# A minibinder for a bacterial glycosyl hydrolase family 31 C-terminal domain-containing protein

Target sequence: MICSLDFYFPGQGFESVNNQFMLGETILVAPVDKKESSRTVVLPKGKWLADDGKIYKGGKTYNMEVPLNRLPYFVLVK

Starting binder: SKSLEEMLDDKIRELEDSGETRVAAKLRAQAPNMRRVARGLEKSGFSKKEQRRIFEPLLELQVAFLRNN

Computed backbone of the complex, before any changes:
């Protein structure tokens, strides 16, 4: 099931975040949304295992390189 | 039971066997990153059942992306 960030993280200022979505309650997906090599990614609070195998601290906004052949995703981990 | 890396390898073989050789090659190119994700899940404190429940949709998401790009 694909949902907005605000669906799973309500009332945290994500109401206007339209370029990333949740696959279930654990997986955040941020596909390329413009013909630019980078995009911003909003990660809710928590610990996130990304598609590059790295751990990212949530509660932040990141600027990331997203070439056309990359689908960025982040798994909320324990 | 099947490890997460075995799930990845099996998916690549499945795509090759079905004739989706272009998608299989693209998934093989992503395999180093997907193995890192699998290892990260294994270290995350999830049970093996939970690891598979998370990894399976990630793998399907990656395949769907590669089919369309």
């Amino acid at each position: 099931m694909i949902c907005s960030l605000d669906f799973y993280f309500p009332g945290q200022g994500f109401e206007s975040v339209n370029n990333q979505f949740m696959l279930g309650e654990t997986i955040l997906v941020a596909p390329v949304d413009k013909k630019e090599s980078s995009r911003t990614v909003v990660l809710p609070k928590g610990k996130w295992l990304a598609d590059d195998g790295k751990i990212y601290k949530g509660g932040k906004t990141y600027n990331m390189e997203v070439p056309l052949n990359r689908l960025p995703y982040f798994v909320l981990v324990k | 039971s099947k490890s997460l890396e075995e799930m990845l390898d099996d998916k690549i073989r499945e795509l090759e066997d079905s004739g989706e050789t272009r998608v299989a090659a693209k998934l093989r190119a992503q395999a180093p990153n997907m193995r890192r994700v699998a290892r990260g899940l294994e270290k995350s404190g999830f049970s093996k059942k939970e690891q598979r429940r998370i990894f399976e949709p990630l793998l399907e998401l990656q395949v769907a992306f590669l089919r369309n790009n």

Every structure and binding outcome here was predicted by computation, and none was measured in an assay.

## The second helix and the target's polar loops

The first variant changed binder asparagine 33 to glutamine. Asn33, in the second helix, grazed the target's Asp51 and Asp52. The prediction was a far worse binder. No reliable complex emerged, perhaps because the longer side chain did not fit beside the acidic loop.

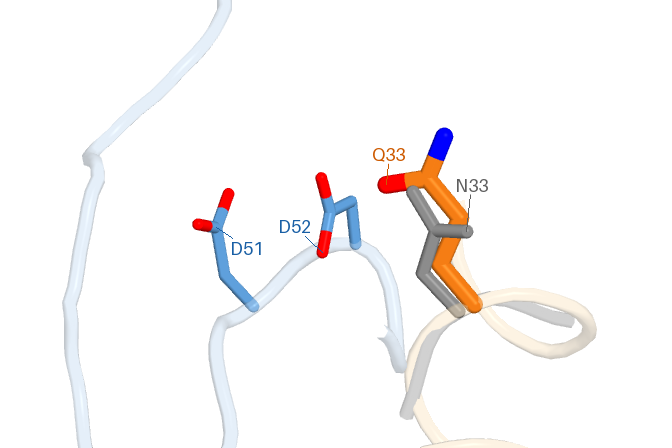
Asparagine 33 to glutamine near target Asp51 and Asp52, with the old side chain gray, the new one orange and target residues blue. These views use one predicted model apiece and draw its polar contacts as dashes; the description keeps to bonds found in a majority of the models.

Alanine 29 to glycine altered a binder residue in the same helix that had no steady target contact. Predicted binding improved, and this became the working design. Gly29 made no steady contact either, so the contacts did not explain the gain.

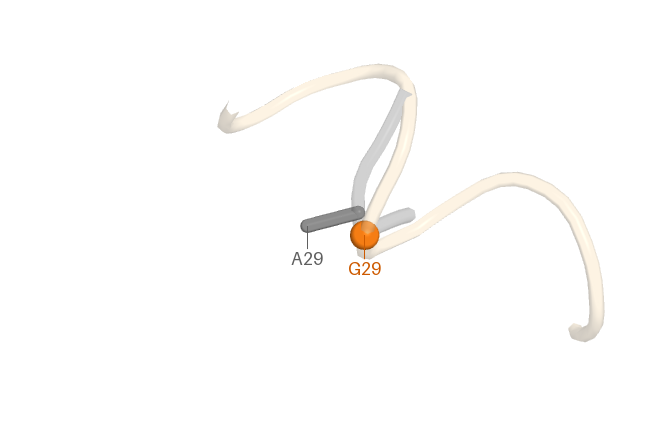
Alanine 29 to glycine, with no target residue close enough to draw.

Next door, binder Gln30 only brushed the target's Asn69. Changing glutamine 30 to lysine yielded a binder predicted to grip far more firmly, and the change was kept. Lys30 formed a hydrogen bond to the backbone of Asn69, while binder Asn33 now rested against target Asp52. Lysine's long, flexible chain probably let its amino group reach a backbone carbonyl that glutamine had not engaged.

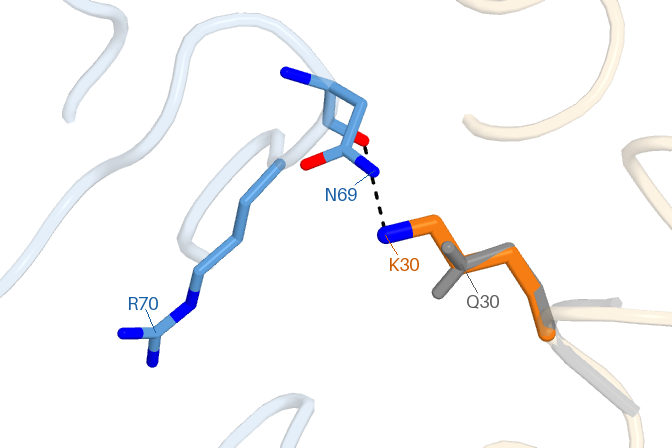
Glutamine 30 to lysine beside target Asn69 and Arg70.

The following variant combined asparagine 33 to tyrosine with glutamine 62 to tyrosine. Binder Asn33 lay against target Asp52, and Gln62, in the third helix, skimmed target Tyr73. The pair sharply lowered predicted affinity and was discarded. The binder could not be placed with confidence. Crowding at position 33 would fit the earlier glutamine result, but either tyrosine could have been responsible.

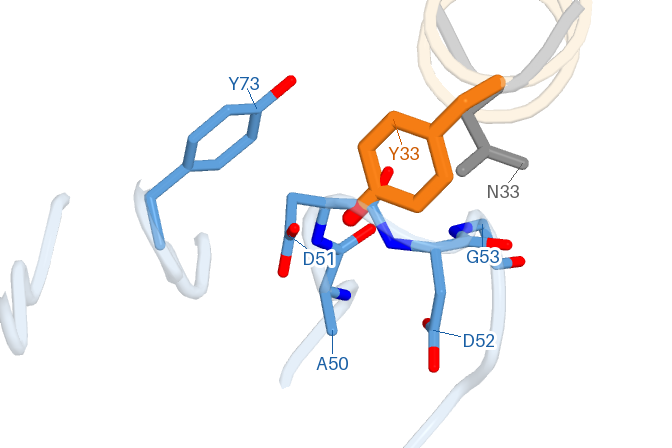
Asparagine 33 to tyrosine, laid onto the earlier design's pose, near target Asp51, Asp52 and Tyr73.

## The hydrophobic face

Binder Phe65, in the third helix, lay across the target loop of Asn69, Arg70 and Leu71. Phenylalanine 65 to alanine gave a much poorer predicted binder. The model found no dependable binding position, probably because a methyl group could not cover the surface that the ring had buried.

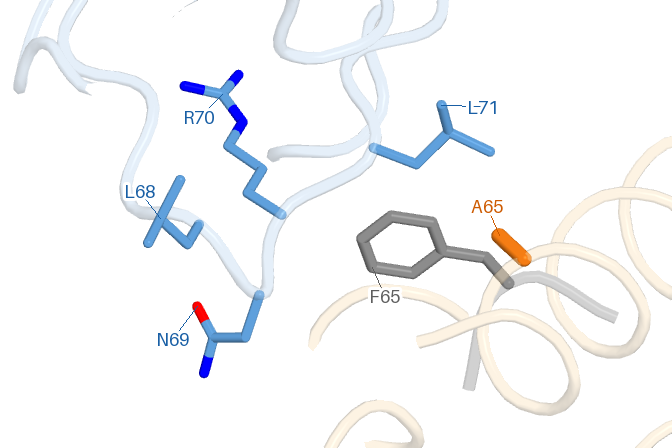
Phenylalanine 65 to alanine beside target Leu68, Asn69, Arg70 and Leu71.

Phenylalanine 65 to tyrosine was then paired with leucine 41 to glutamine. Binder Phe65 still covered that loop, while Leu41, in the second helix, met target Leu49. Predicted binding worsened greatly, and the working design stood. The arrangement of the complex became uncertain. Both changes put polar groups into nonpolar contacts, a plausible cost, but their effects could not be separated.

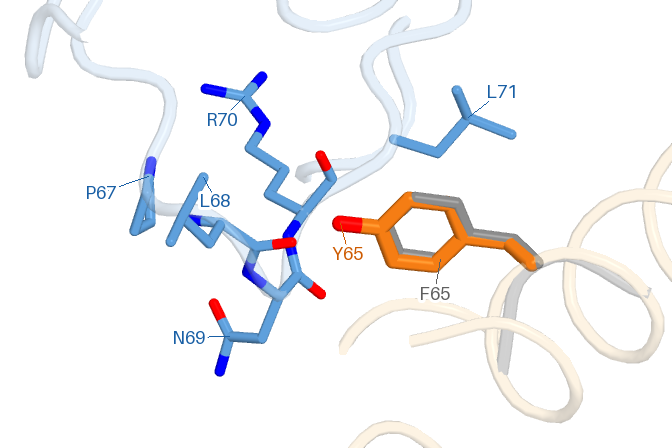
Phenylalanine 65 to tyrosine, laid onto the earlier design's pose, beside target residues Pro67 through Leu71.

Another pair changed methionine 34 to leucine and leucine 61 to isoleucine. Binder Met34 lightly touched target Tyr73, and Leu61 nestled against target Val29 and Leu71. This variant was predicted to grip about as firmly as the working design and was not adopted. Leu34 still only grazed Tyr73, while Ile61 kept Leu71 but lost Val29. Preserving size and hydrophobic character apparently sufficed for this pair.

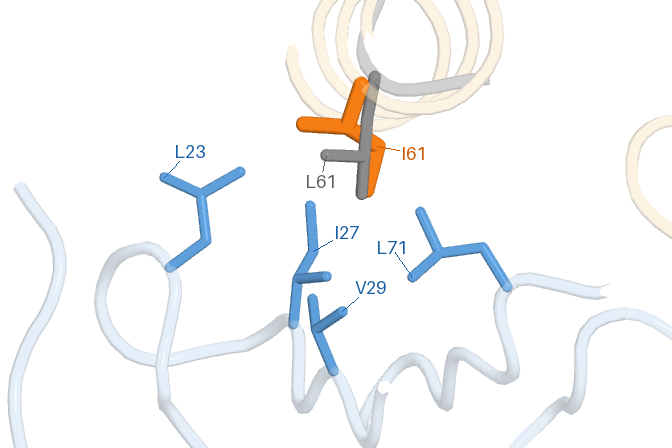
Leucine 61 to isoleucine among target Leu23, Ile27, Val29 and Leu71.

Methionine 34 to phenylalanine revisited the binder's slight contact with target Tyr73. It lowered predicted affinity and was dropped. Phe34 also just brushed Tyr73, so the rigid ring may have added awkward bulk, which leucine had not, without adding useful packing.

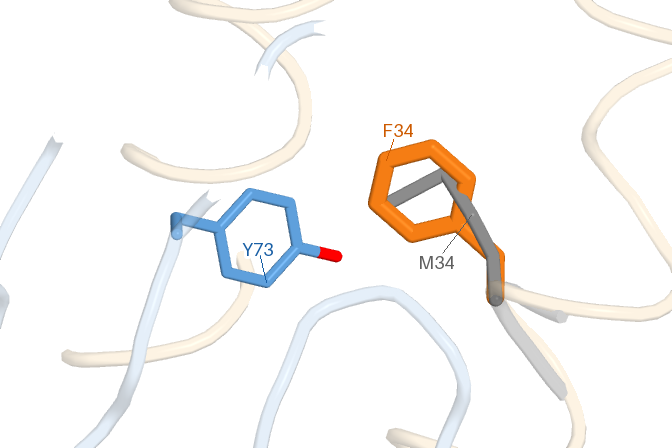
Methionine 34 to phenylalanine near target Tyr73.

Binder Leu58, in the third helix, sat against Ile27, Tyr73 and Val75 on the target's strands. Leucine 58 to tyrosine made a far worse binder in the prediction. No convincing complex formed, suggesting that the larger ring and its hydroxyl did not suit this nonpolar patch.

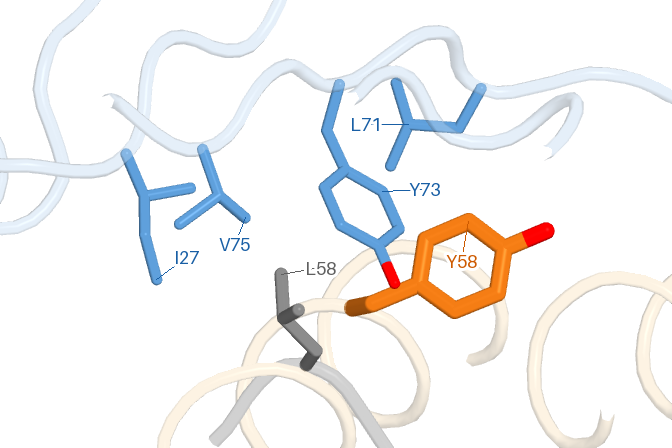
Leucine 58 to tyrosine among target Ile27, Leu71, Tyr73 and Val75.

Leucine 58 to glutamate replaced the same binder residue, with the same target neighbors. Computed binding worsened severely, so leucine stayed. The binder again lacked a trustworthy placement. Burying a carboxylate among hydrophobic groups is costly, and the two variants together implied a need for a nonpolar side chain of about leucine's size.

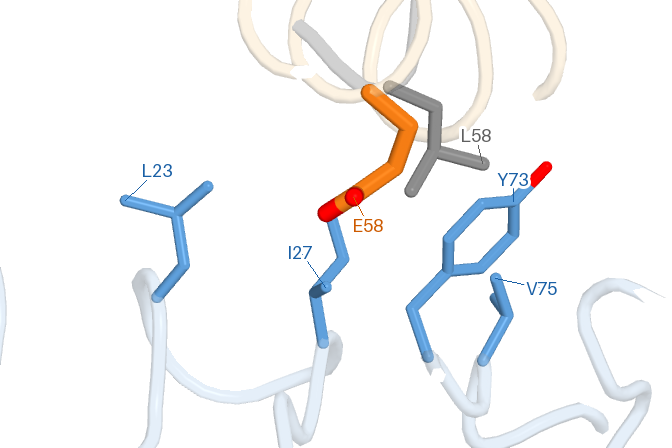
Leucine 58 to glutamate, laid onto the earlier design's pose, among target Leu23, Ile27, Tyr73 and Val75.

## The margins of the hydrophobic face

Binder Gly40, in the second helix, made glancing contact with target Leu49. Glycine 40 to leucine yielded a binder expected to hold far less firmly, and it was set aside. The modelled complex was no longer reliable. The helix probably passed too close to the target here to admit a large side chain.

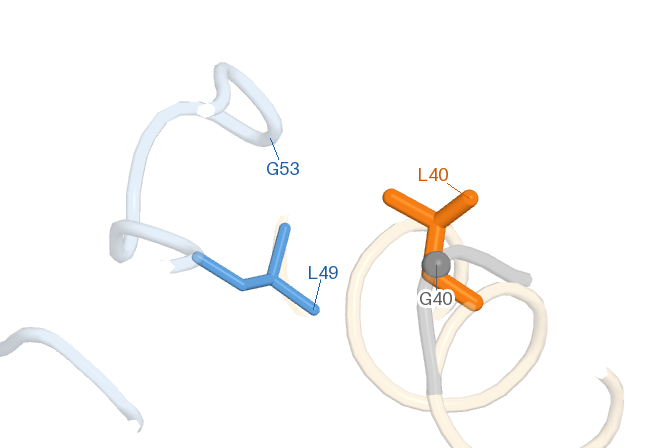
Glycine 40 to leucine near target Leu49 and Gly53.

Isoleucine 54 to valine shortened a third-helix binder residue that leaned on target Val75. Predicted affinity stayed about level, and the working design kept isoleucine. Val54 preserved the contact, and binder Pro57 settled against target Ile27. The smaller branched side chain evidently covered enough of the same surface.

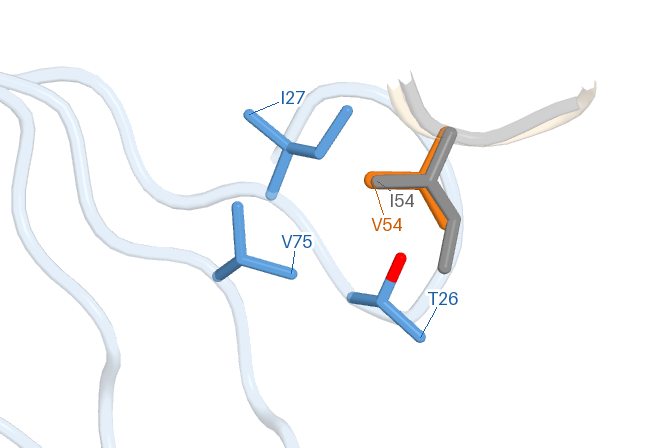
Isoleucine 54 to valine near target Thr26, Ile27 and Val75.

Proline 57 to alanine came together with leucine 66 to phenylalanine, both in the binder's third helix. In the working design, Pro57 only skimmed target Ile27, and Leu66 had no steady target contact. The result was a better predicted binder, and both changes were carried forward. Ala57 still grazed Ile27, and Phe66 brushed target Asn69. Binder Leu61 gained contact with target Tyr73, while binder Asn33 no longer packed against target Asp52. Removing proline may have regularized the helix, or the new ring may have helped seat it, but neither change was tested alone.

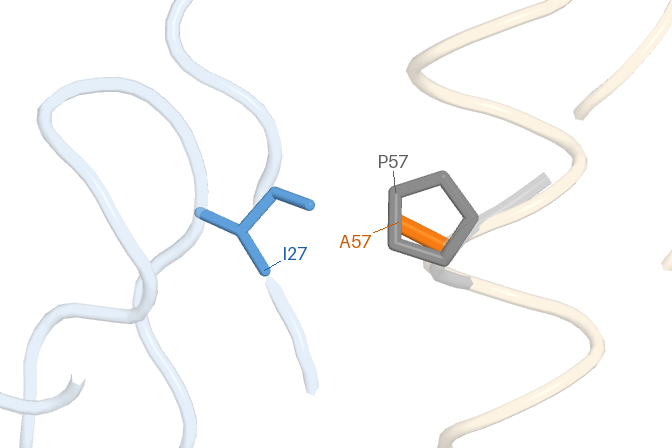
Proline 57 to alanine near target Ile27.

Binder Phe46, in the loop between the second and third helices, rested on target Val77. With phenylalanine 46 to isoleucine, predicted binding held roughly steady, and the change was not retained. Ile46 kept that contact, suggesting that it did not require an aromatic ring.

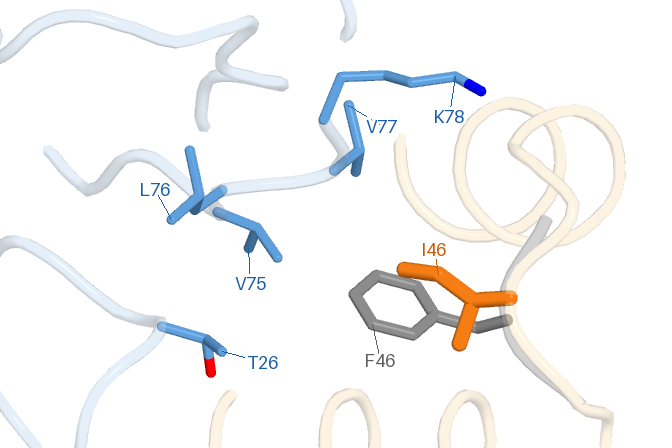
Phenylalanine 46 to isoleucine near target Val75, Leu76, Val77 and Lys78.

Arginine 36 to leucine removed a positive charge from the binder's second helix, where it lightly touched target Asp52 and Gly53. The modelled grip was about as firm as before, and arginine remained. Leu36 made the same faint contacts, so the charge probably contributed little despite the nearby aspartate.

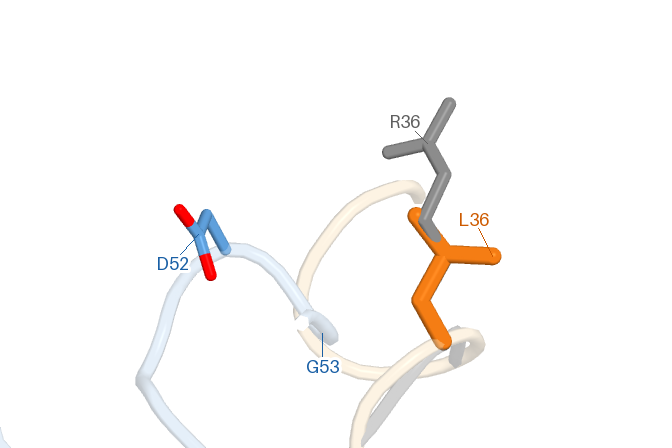
Arginine 36 to leucine near target Asp52 and Gly53.

Binder Glu50, in the third helix, had formed a salt bridge with target Lys78 in the starting design but had no steady contact in the working design. Introducing glutamate 50 to phenylalanine greatly lowered predicted affinity, and it was rejected. Phe50 merely grazed target Thr26. The contacts did not account for so large a loss, although an exposed ring in place of a charge may have been unfavorable.

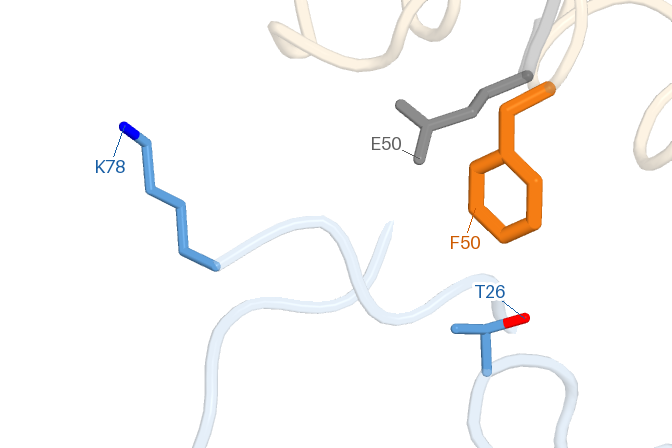
Glutamate 50 to phenylalanine near target Thr26 and Lys78.

## The whole complex

The best design carried alanine 29 to glycine, glutamine 30 to lysine, proline 57 to alanine and leucine 66 to phenylalanine. It was predicted to bind far better than the starting binder, with a confidently modelled interface.

Final binder: SKSLEEMLDDKIRELEDSGETRVAAKLRGKAPNMRRVARGLEKSGFSKKEQRRIFEALLELQVAFFRNN

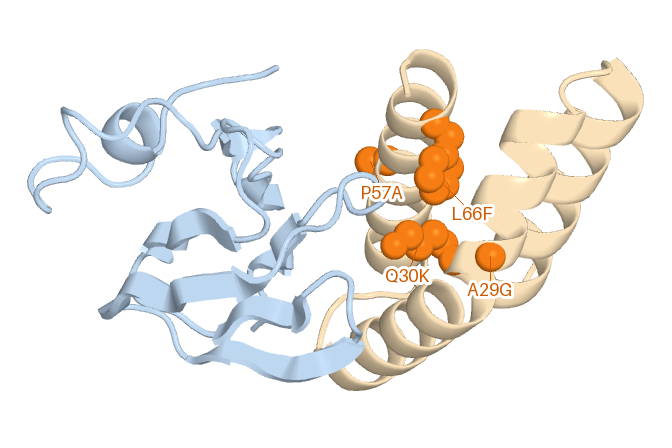
The final complex, with the target pale blue, the binder pale orange and side chains that differ from the start as orange spheres.

## What this target wants

The predictions favored a hydrophobic face with a hydrogen bond at its edge. They called for binder Leu58 against target Ile27, Tyr73 and Val75, and binder Phe65 over target Asn69, Arg70 and Leu71. Between these, binder Leu61 met target Val29, Leu71 and Tyr73. Binder Lys30 supplied the hydrogen bond, to the target's Asn69 backbone.

Binder Val37 on target Asp51, Leu41 on target Leu49, Ile54 on target Val75, and Ser44 and Phe46 on target Val77 completed the interface. Similar nonpolar replacements were tolerated at binder positions 46 and 54, and at 34 and 61 together. The models also favored Gly29 and the pairing of Ala57 with Phe66, for less certain reasons.

The predictions argued against enlarging binder Asn33 or Gly40, shrinking Phe65, putting tyrosine or glutamate at 58, and placing phenylalanine at 34 or 50.